Swapping residues in a minibinder against a bacterial CSD domain-containing protein

The target is a CSD domain-containing protein from bacteria, possibly just one domain of it.

Target sequence: MTGTIKKPMEGKTFGFISPQGGEKDVFFHQSALVGVTLEELEEGDAVTFDITPGEEGGKGPSATNVARA

Starting binder: SKFKVIVKYLNGINYLYIYRNGKLVKEEAGEDISAIVRIGDREIIVDVEVTDDDTLYIIIEDNGRFINQYVYDVKEYKEKGEEFSVEPEFSL

This is the structural model for those sequences.
């Protein structure tokens, strides 16, 4: 899947991806990044990613294999 | 250790209460929270963030390792000016 970075405030260990096609934003932790650091990413940067489904109990889906497009 | 994380959201402000084994160990309030609970050499980090689509995230880390995220839609509560409240529990 492809999308663009939506970054939280400085100092966070996580971010969000706005998927191409207007779907809901997807959370990612910096440990899901491949070949890039969170500090190197900027708001609106194009990325590729996979979605890991959420679990019961309010746990949401997350992005994995997050790399620059 | 057993943790209970209570998050309340009212009028754009998050209120975070972290209990460890039944004892309150952290209390914070803000639009964006990053709370740290130290247990010996471990750091448990709880982030509370509300995105621009009115989704509330509770993000849990243990020594930098991602543990879980909890996701809630708070749009209706924001529109009505009502308090949203959740209390996820987990063990580490």
């Amino acid at each position: 899947m492809t999308g663009t970075i939506k970054k939280p405030m400085e100092g966070k260990t996580f971010g969000f991806i706005s998927p191409q096609g207007g779907e809901k934003d997807v959370f990612f932790h910096q440990s899901a990044l491949v070949g890039v650091t969170l500090e190197e990413l900027e708001e609106g940067d194009a990325v590729t990613f996979d979605i890991t489904p959420g679990e019961e109990g309010g746990k949401g889906p997350s992005a994995t294999n997050v790399a620059r497009a | 250790s057993k943790f209970k994380v209570i998050v309340k959201y009212l009028n754009g402000i998050n209120y975070l209460y972290i209990y460890r084994n039944g004892k309150l160990v952290k209390e914070e309030a803000g639009e964006d929270i990053s709370a740290i609970v130290r247990i010996g050499d471990r750091e448990i980090i709880v982030d509370v963030e509300v995105t621009d689509d009115d989704t509330l995230y509770i993000i849990i880390e243990d020594n930098g390792r991602f543990i879980n995220q909890y996701v809630y839609d708070v749009k209706e509560y924001k529109e009505k000016g009502e308090e949203f409240s959740v209390e996820p529990e987990f063990s580490l």

All structures and outcomes here come from computation, and none has been measured in the lab.

The first mutant is E61D. On a strand of the binder, E61 hydrogen bonds to the target's T13 and H29 and also rests against H29. The modelled interface deteriorates. D61 keeps only the hydrogen bond to H29, and elsewhere the binder's D32 loses touch with target M9. Aspartate has the same charge but is one carbon shorter, so the likely problem is reach. The starting design remains the baseline, meaning the best design so far and the one each new swap is made on.

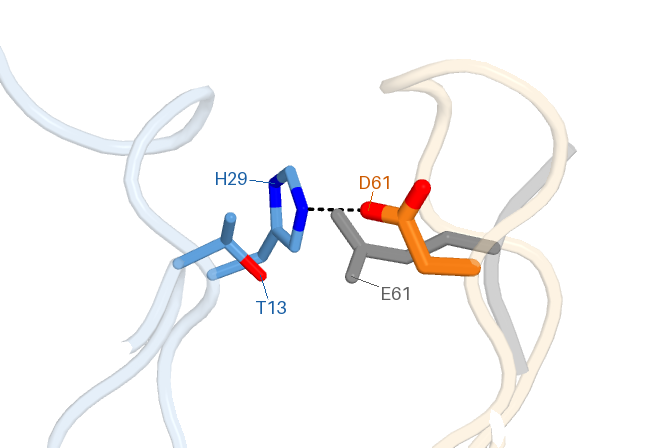
E61D beside target T13 and H29, with the old side chain in gray, the new one in orange and the target's residues in blue. Throughout, dashed lines are the polar contacts of just the one model drawn; some don't hold up in repeat predictions, and the text doesn't count them.

Next is I59F, on the same strand, where the isoleucine lies against the target's F14 and F27. Here the modelled interface deteriorates sharply. The mutant gets no reliable placement on the target, so there are no new contacts to read. An aromatic ring might seem a natural partner for those phenylalanines, but it is probably too bulky for the space isoleucine fills.

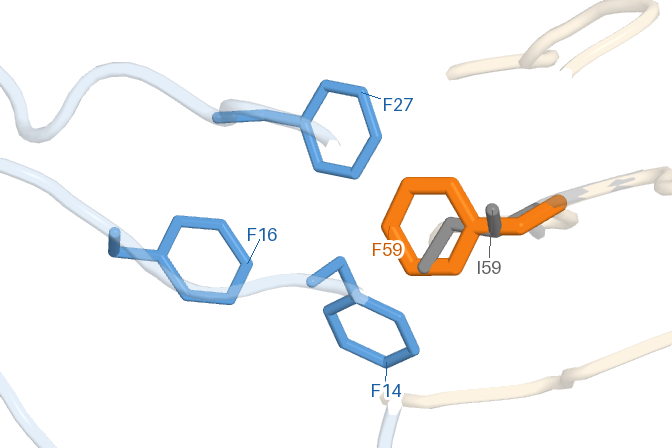
I59F with target F14, F16 and F27.

Q69R moves to the binder's next strand. Q69 touches target F27 and G60, pairs its backbone with that of G60, and makes further hydrogen bonds to the backbone of G60 and P61. The result is a much poorer modelled interface. R69 still reaches F27 and hydrogen bonds to the G60 backbone, but the backbone pairing and the bond to P61 disappear. The binder's N68 also leaves target K59, although its E61 gains contact with target T13. The long, charged side chain may be pushing this strand out of position.

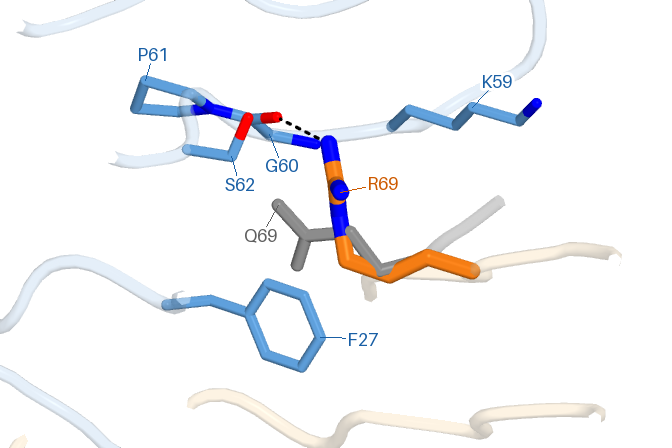
Q69R with target F27, K59, G60, P61 and S62.

I59L replaces the isoleucine that sits against target F14 and F27 with its isomer. The modelled interface deteriorates, though less than with phenylalanine. L59 touches both rings and target H29 as well, while the binder's Y72 gains target G58 and its D32 loses M9. These contacts don't explain the decline well. My guess is that isoleucine's branch next to the backbone suits both the strand and the shape of this patch.

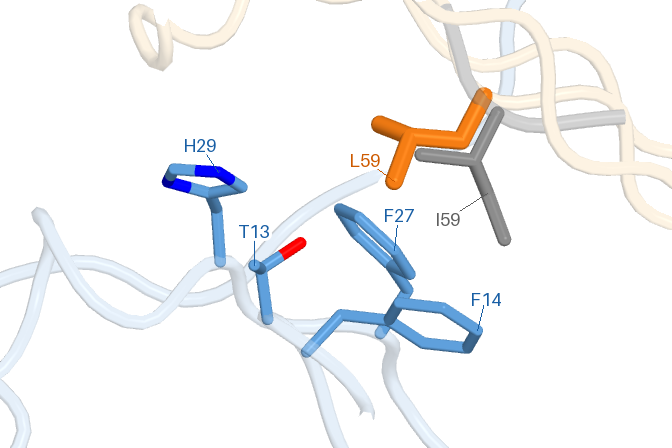
I59L with target T13, F14, F27 and H29.

Q69P puts a proline in place of the glutamine that contacts target F27 and hydrogen bonds to the G60 and P61 backbone. The modelled interface stays about the same, and the swap is not kept. P69 retains the F27 contact and the backbone pairing with G60, presumably through its carbonyl, since proline has no amide hydrogen. Glutamine's extra hydrogen bonds are evidently dispensable here, perhaps because a compact, rigid residue makes up for them.

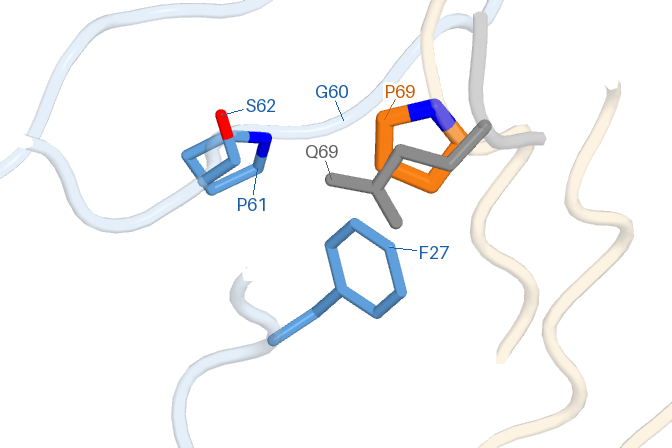
Q69P with target F27, G60, P61 and S62.

In F66V, the residue being replaced is a strand phenylalanine that leans on the target's F27 and H29. This mutant's modelled interface deteriorates severely, and the prediction cannot settle on how the two proteins meet. Valine is hydrophobic too, but it is probably too small to cover the target's rings as phenylalanine does.

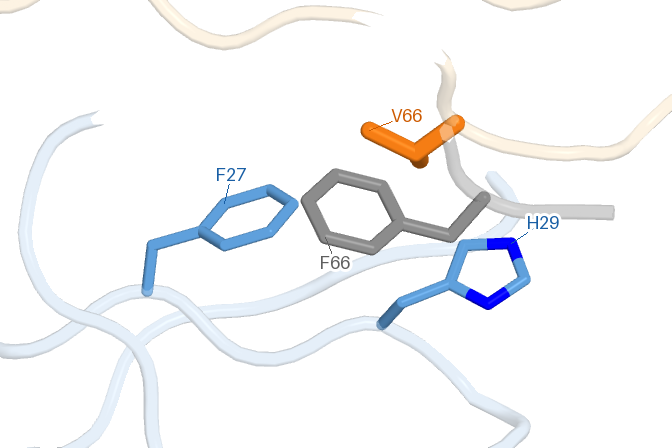
F66V with target F27 and H29.

E61P returns to the glutamate that hydrogen bonds to target T13 and H29. A large deterioration of the modelled interface follows. P61 in the binder makes no lasting contact with the target, and the damage spreads: binder F66 comes off F27 and H29, and D32 comes off M9, while I67 now touches H29. Proline removes the carboxylate and may also distort the strand, which would explain why the loss exceeds that with aspartate.

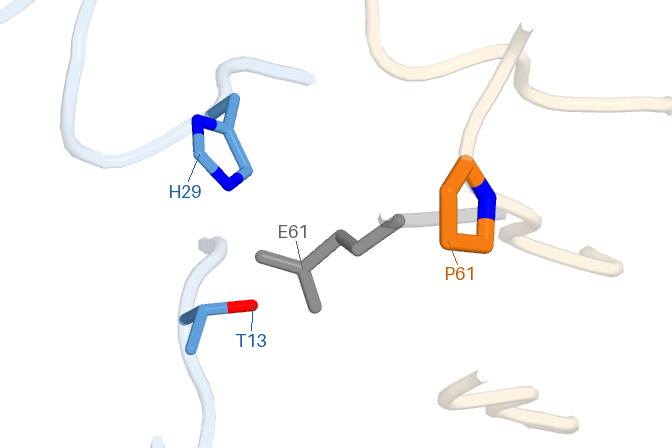
E61P with target T13 and H29.

With I59T, the isoleucine against target F14 and F27 becomes a smaller residue that also branches next to the backbone. The modelled interface deteriorates heavily, and no dependable arrangement of the complex emerges. Branching alone is therefore not enough. Threonine likely leaves a gap and puts a hydroxyl against a greasy surface. Taken with phenylalanine and leucine, this suggests a site that is particular about size, shape and hydrophobicity.

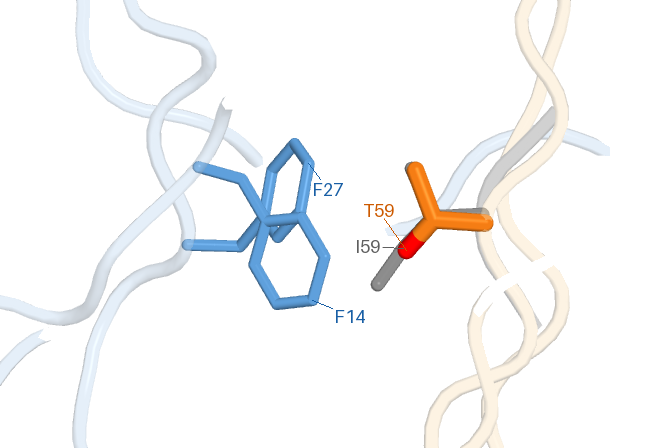
I59T with target F14 and F27.

F66K trades the ring that rests on target F27 and H29 for a long, positively charged chain. The modelled interface comes out far worse. K66 holds no consistent contact with the target, and binder E61 stops resting against H29. A new salt bridge from binder E49 to target K12 does not compensate. As with valine, the likely cause is the loss of a broad, flat, nonpolar face.

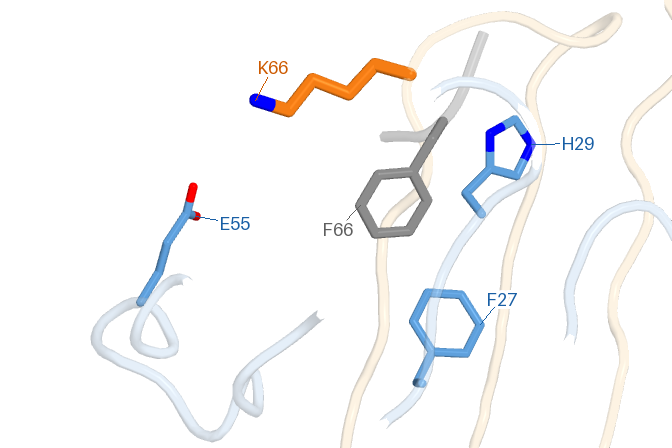
F66K with target F27, H29 and E55.

The next swap is D47A. This strand aspartate forms a salt bridge with the target's K12 and touches F14. With alanine there, the modelled interface deteriorates. A47 still contacts F14 but cannot pair with the lysine, which points to the negative charge as the useful feature.

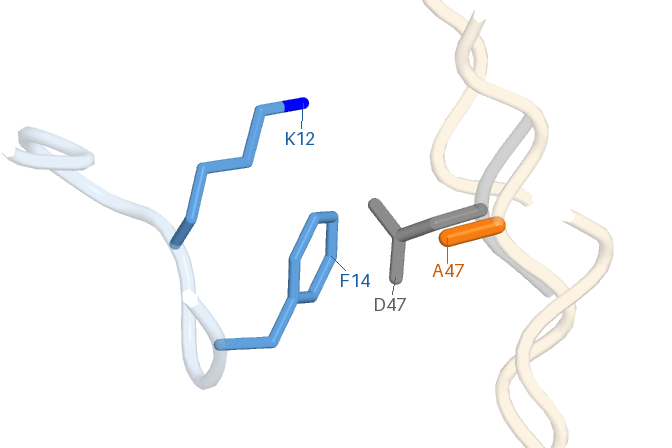
D47A with target K12 and F14.

T55R changes a binder threonine that has no regular contact with the target, on the strand that carries I59 and E61. The modelled interface improves, and this mutant becomes the baseline. R55 lies along target K24 and hydrogen bonds to the backbone of D25. Elsewhere, binder Q69 gains a hydrogen bond to target S62, while V71 loses its contact with G60. Arginine's length probably lets it reach a target loop that threonine could not, which seems to outweigh putting a positive charge near a lysine.

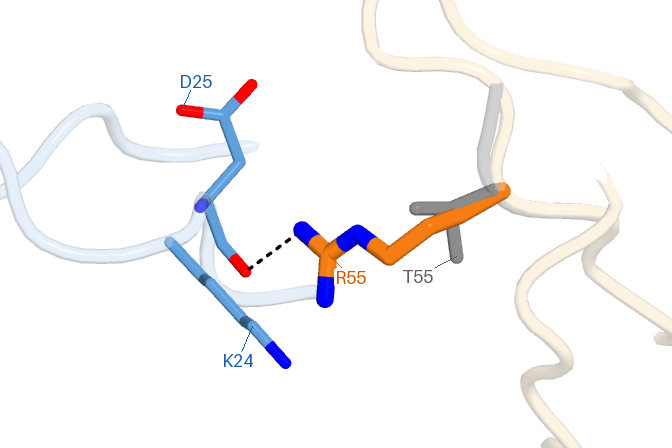
T55R with target K24 and D25.

Q69N shortens the glutamine, which now hydrogen bonds to target S62 in addition to its contacts with F27, G60 and P61. There is no clear change in the modelled interface, so the baseline keeps Q69. N69 preserves everything except the bond to S62, although binder Y70 loses target K59 and V71 loses its backbone pairing with G58. The shorter amide appears able to do most of the same job in this setting.

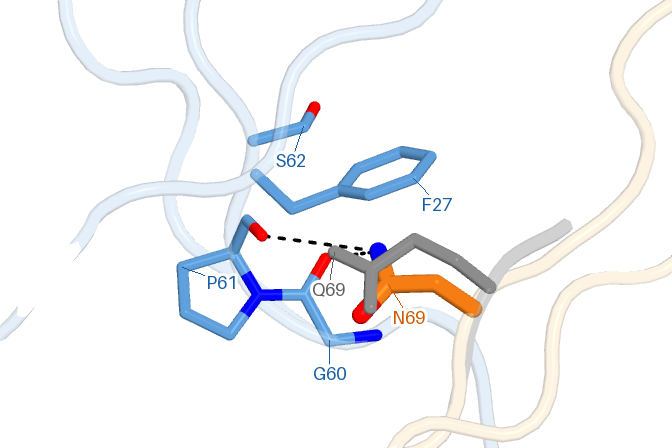
Q69N with target F27, G60, P61 and S62.

One position earlier, N68Q lengthens an asparagine that rests against the target's K59. This time the modelled interface improves, and N68Q joins T55R in the baseline. Q68 touches the same lysine and nothing new, so the contacts do not explain the gain. The extra carbon may fit better along the lysine, or glutamine's greater preference for strands may steady this part of the binder.

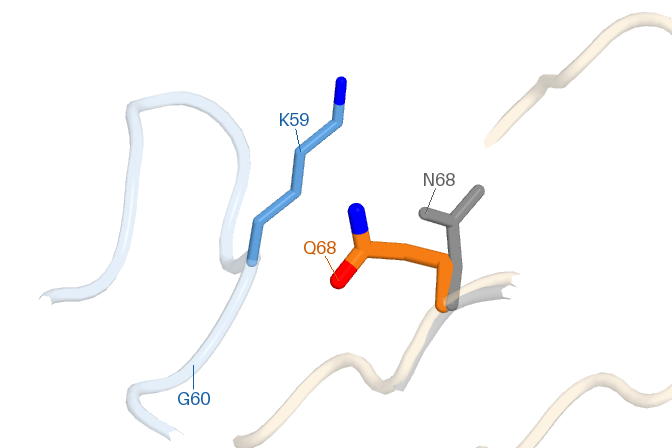
N68Q with target K59 and G60.

Q69N now comes up again, this time next to Q68. The glutamine it replaces still contacts target F27, G60, P61 and S62. On this baseline the modelled interface deteriorates. N69 again misses S62, and binder V71 again loses its pairing with G58. Now the additional hydrogen bond to the G60 backbone goes too, though the backbone pairing with G60 survives. Binder D53 and Y57 gain hydrogen bonds to the backbone of target D25 without rescuing the mutant. Asparagine's reach seems marginal, so that a swap tolerated with one neighbor can be costly with another.

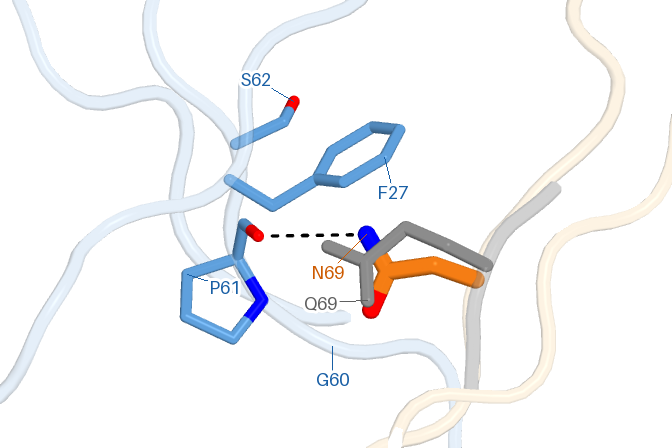
Q69N on the Q68 baseline, with target F27, G60, P61 and S62.

Q69L puts a nonpolar side chain in place of the same glutamine, which touches target F27 and hydrogen bonds to G60, P61 and S62. The modelled interface deteriorates by a wide margin. L69 keeps contact with F27 and G60 and the backbone pairing, and binder V71 regains G60, but the other hydrogen bonds from this position vanish. That cannot be the whole explanation, because proline was tolerated without them on the starting design. Leucine's forked end may crowd the target's polar backbone in a way that compact proline does not.

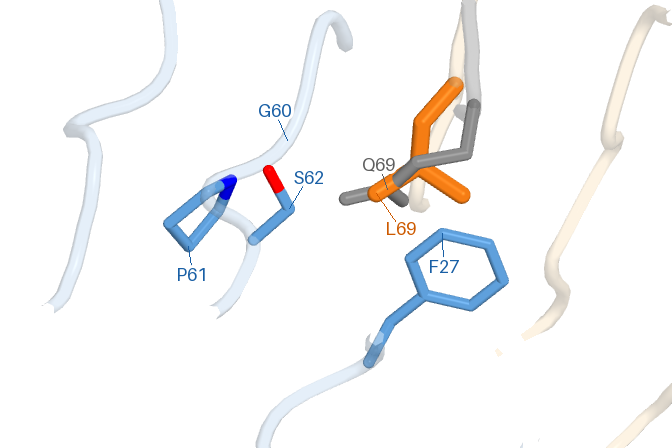
Q69L with target F27, G60, P61 and S62.

D47V places a branched, hydrophobic residue where aspartate pairs with target K12 and touches F14. The modelled interface deteriorates. V47 keeps the F14 contact, binder E49 picks up a salt bridge to K12, and binder D52 is no longer close to the like-charged target D25. Since both alanine and valine fall short, an acid at position 47 itself seems to matter, and one nearby does not fully substitute.

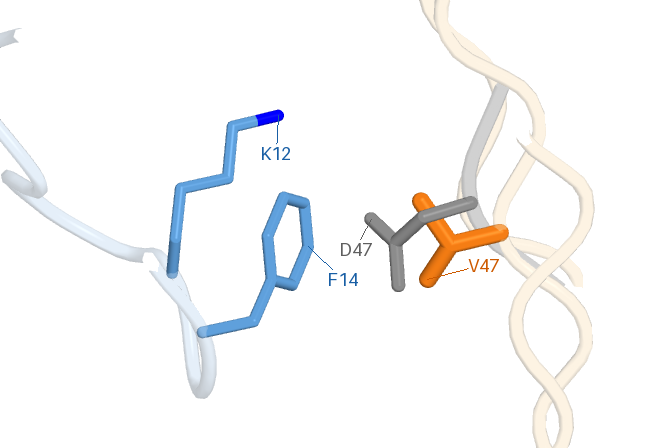
D47V with target K12 and F14.

D53R reverses the charge of a binder loop residue that sits close to the target's D25, acid beside acid. The modelled interface is essentially unchanged, and the swap is dropped. R53 forms a salt bridge with D25 and a hydrogen bond to the backbone of target E23. However, it also comes near the target's positive K6, and binder R55 stops lying along K24. It probably exchanges one repulsion for another.

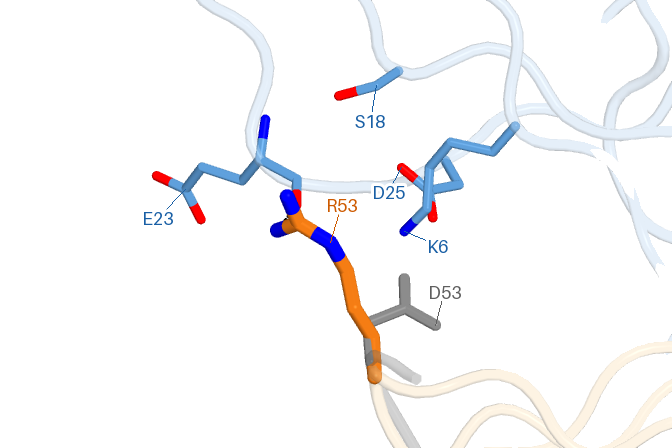
D53R with target K6, S18, E23 and D25.

D53Q makes that same aspartate next to target D25 neutral. The modelled interface improves, and the swap is carried into the baseline. Q53 rests against D25 and hydrogen bonds to the backbone of both E23 and D25, though binder R55 again gives up its snug contact with K24. With target charges of both signs nearby, an uncharged amide can plausibly make hydrogen bonds while being repelled by neither.

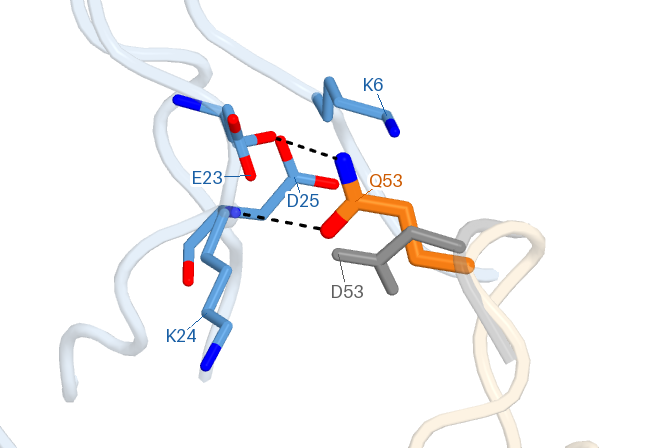
D53Q with target K6, E23, K24 and D25.

That mutant is the best design overall, combining T55R, N68Q and D53Q. Its modelled interface is far better than the starting one and is predicted with confidence. In this final model R55 is simply near the like-charged target K24, so the contacts it first made may not be what it contributes now.

Final binder: SKFKVIVKYLNGINYLYIYRNGKLVKEEAGEDISAIVRIGDREIIVDVEVTDQDRLYIIIEDNGRFIQQYVYDVKEYKEKGEEFSVEPEFSL

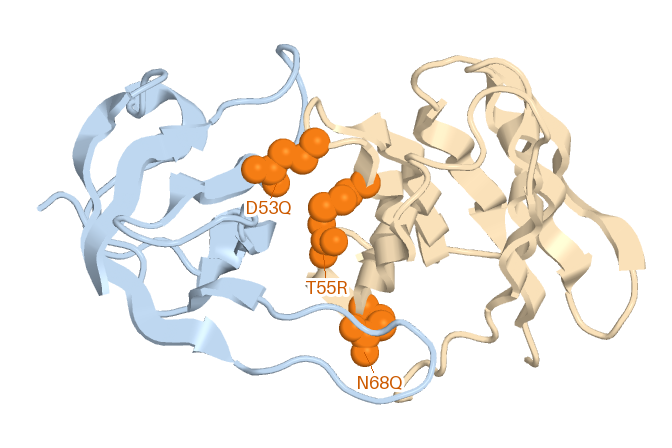
The final complex, with the target in pale blue, the binder in pale orange and the side chains that differ from the start as orange spheres.

For this target, the predictions favor a binder that covers the aromatic patch of F14, F16 and F27 with well-fitted hydrophobic residues. That means isoleucine at binder position 59 and phenylalanine at 66, where every replacement tried does worse, with the untested T51 and Y57 covering F16. Beside the patch, they favor the full reach of glutamate at 61 for target T13 and H29, and aspartate at 47 for target K12.

Along the target's G58 to S62 stretch, the predictions favor backbone pairing from binder positions 69 and 71, with glutamine at both 68 and 69. Near the target's E23 to D25 loop, they favor arginine over threonine at 55 and a neutral hydrogen bonder such as glutamine at 53. The things to avoid are a change of size or shape at 59, loss of the ring at 66, a shorter acid or proline at 61, a nonpolar residue at 47, and arginine or leucine at 69. At 53, neither charge is predicted to do as well as the neutral amide.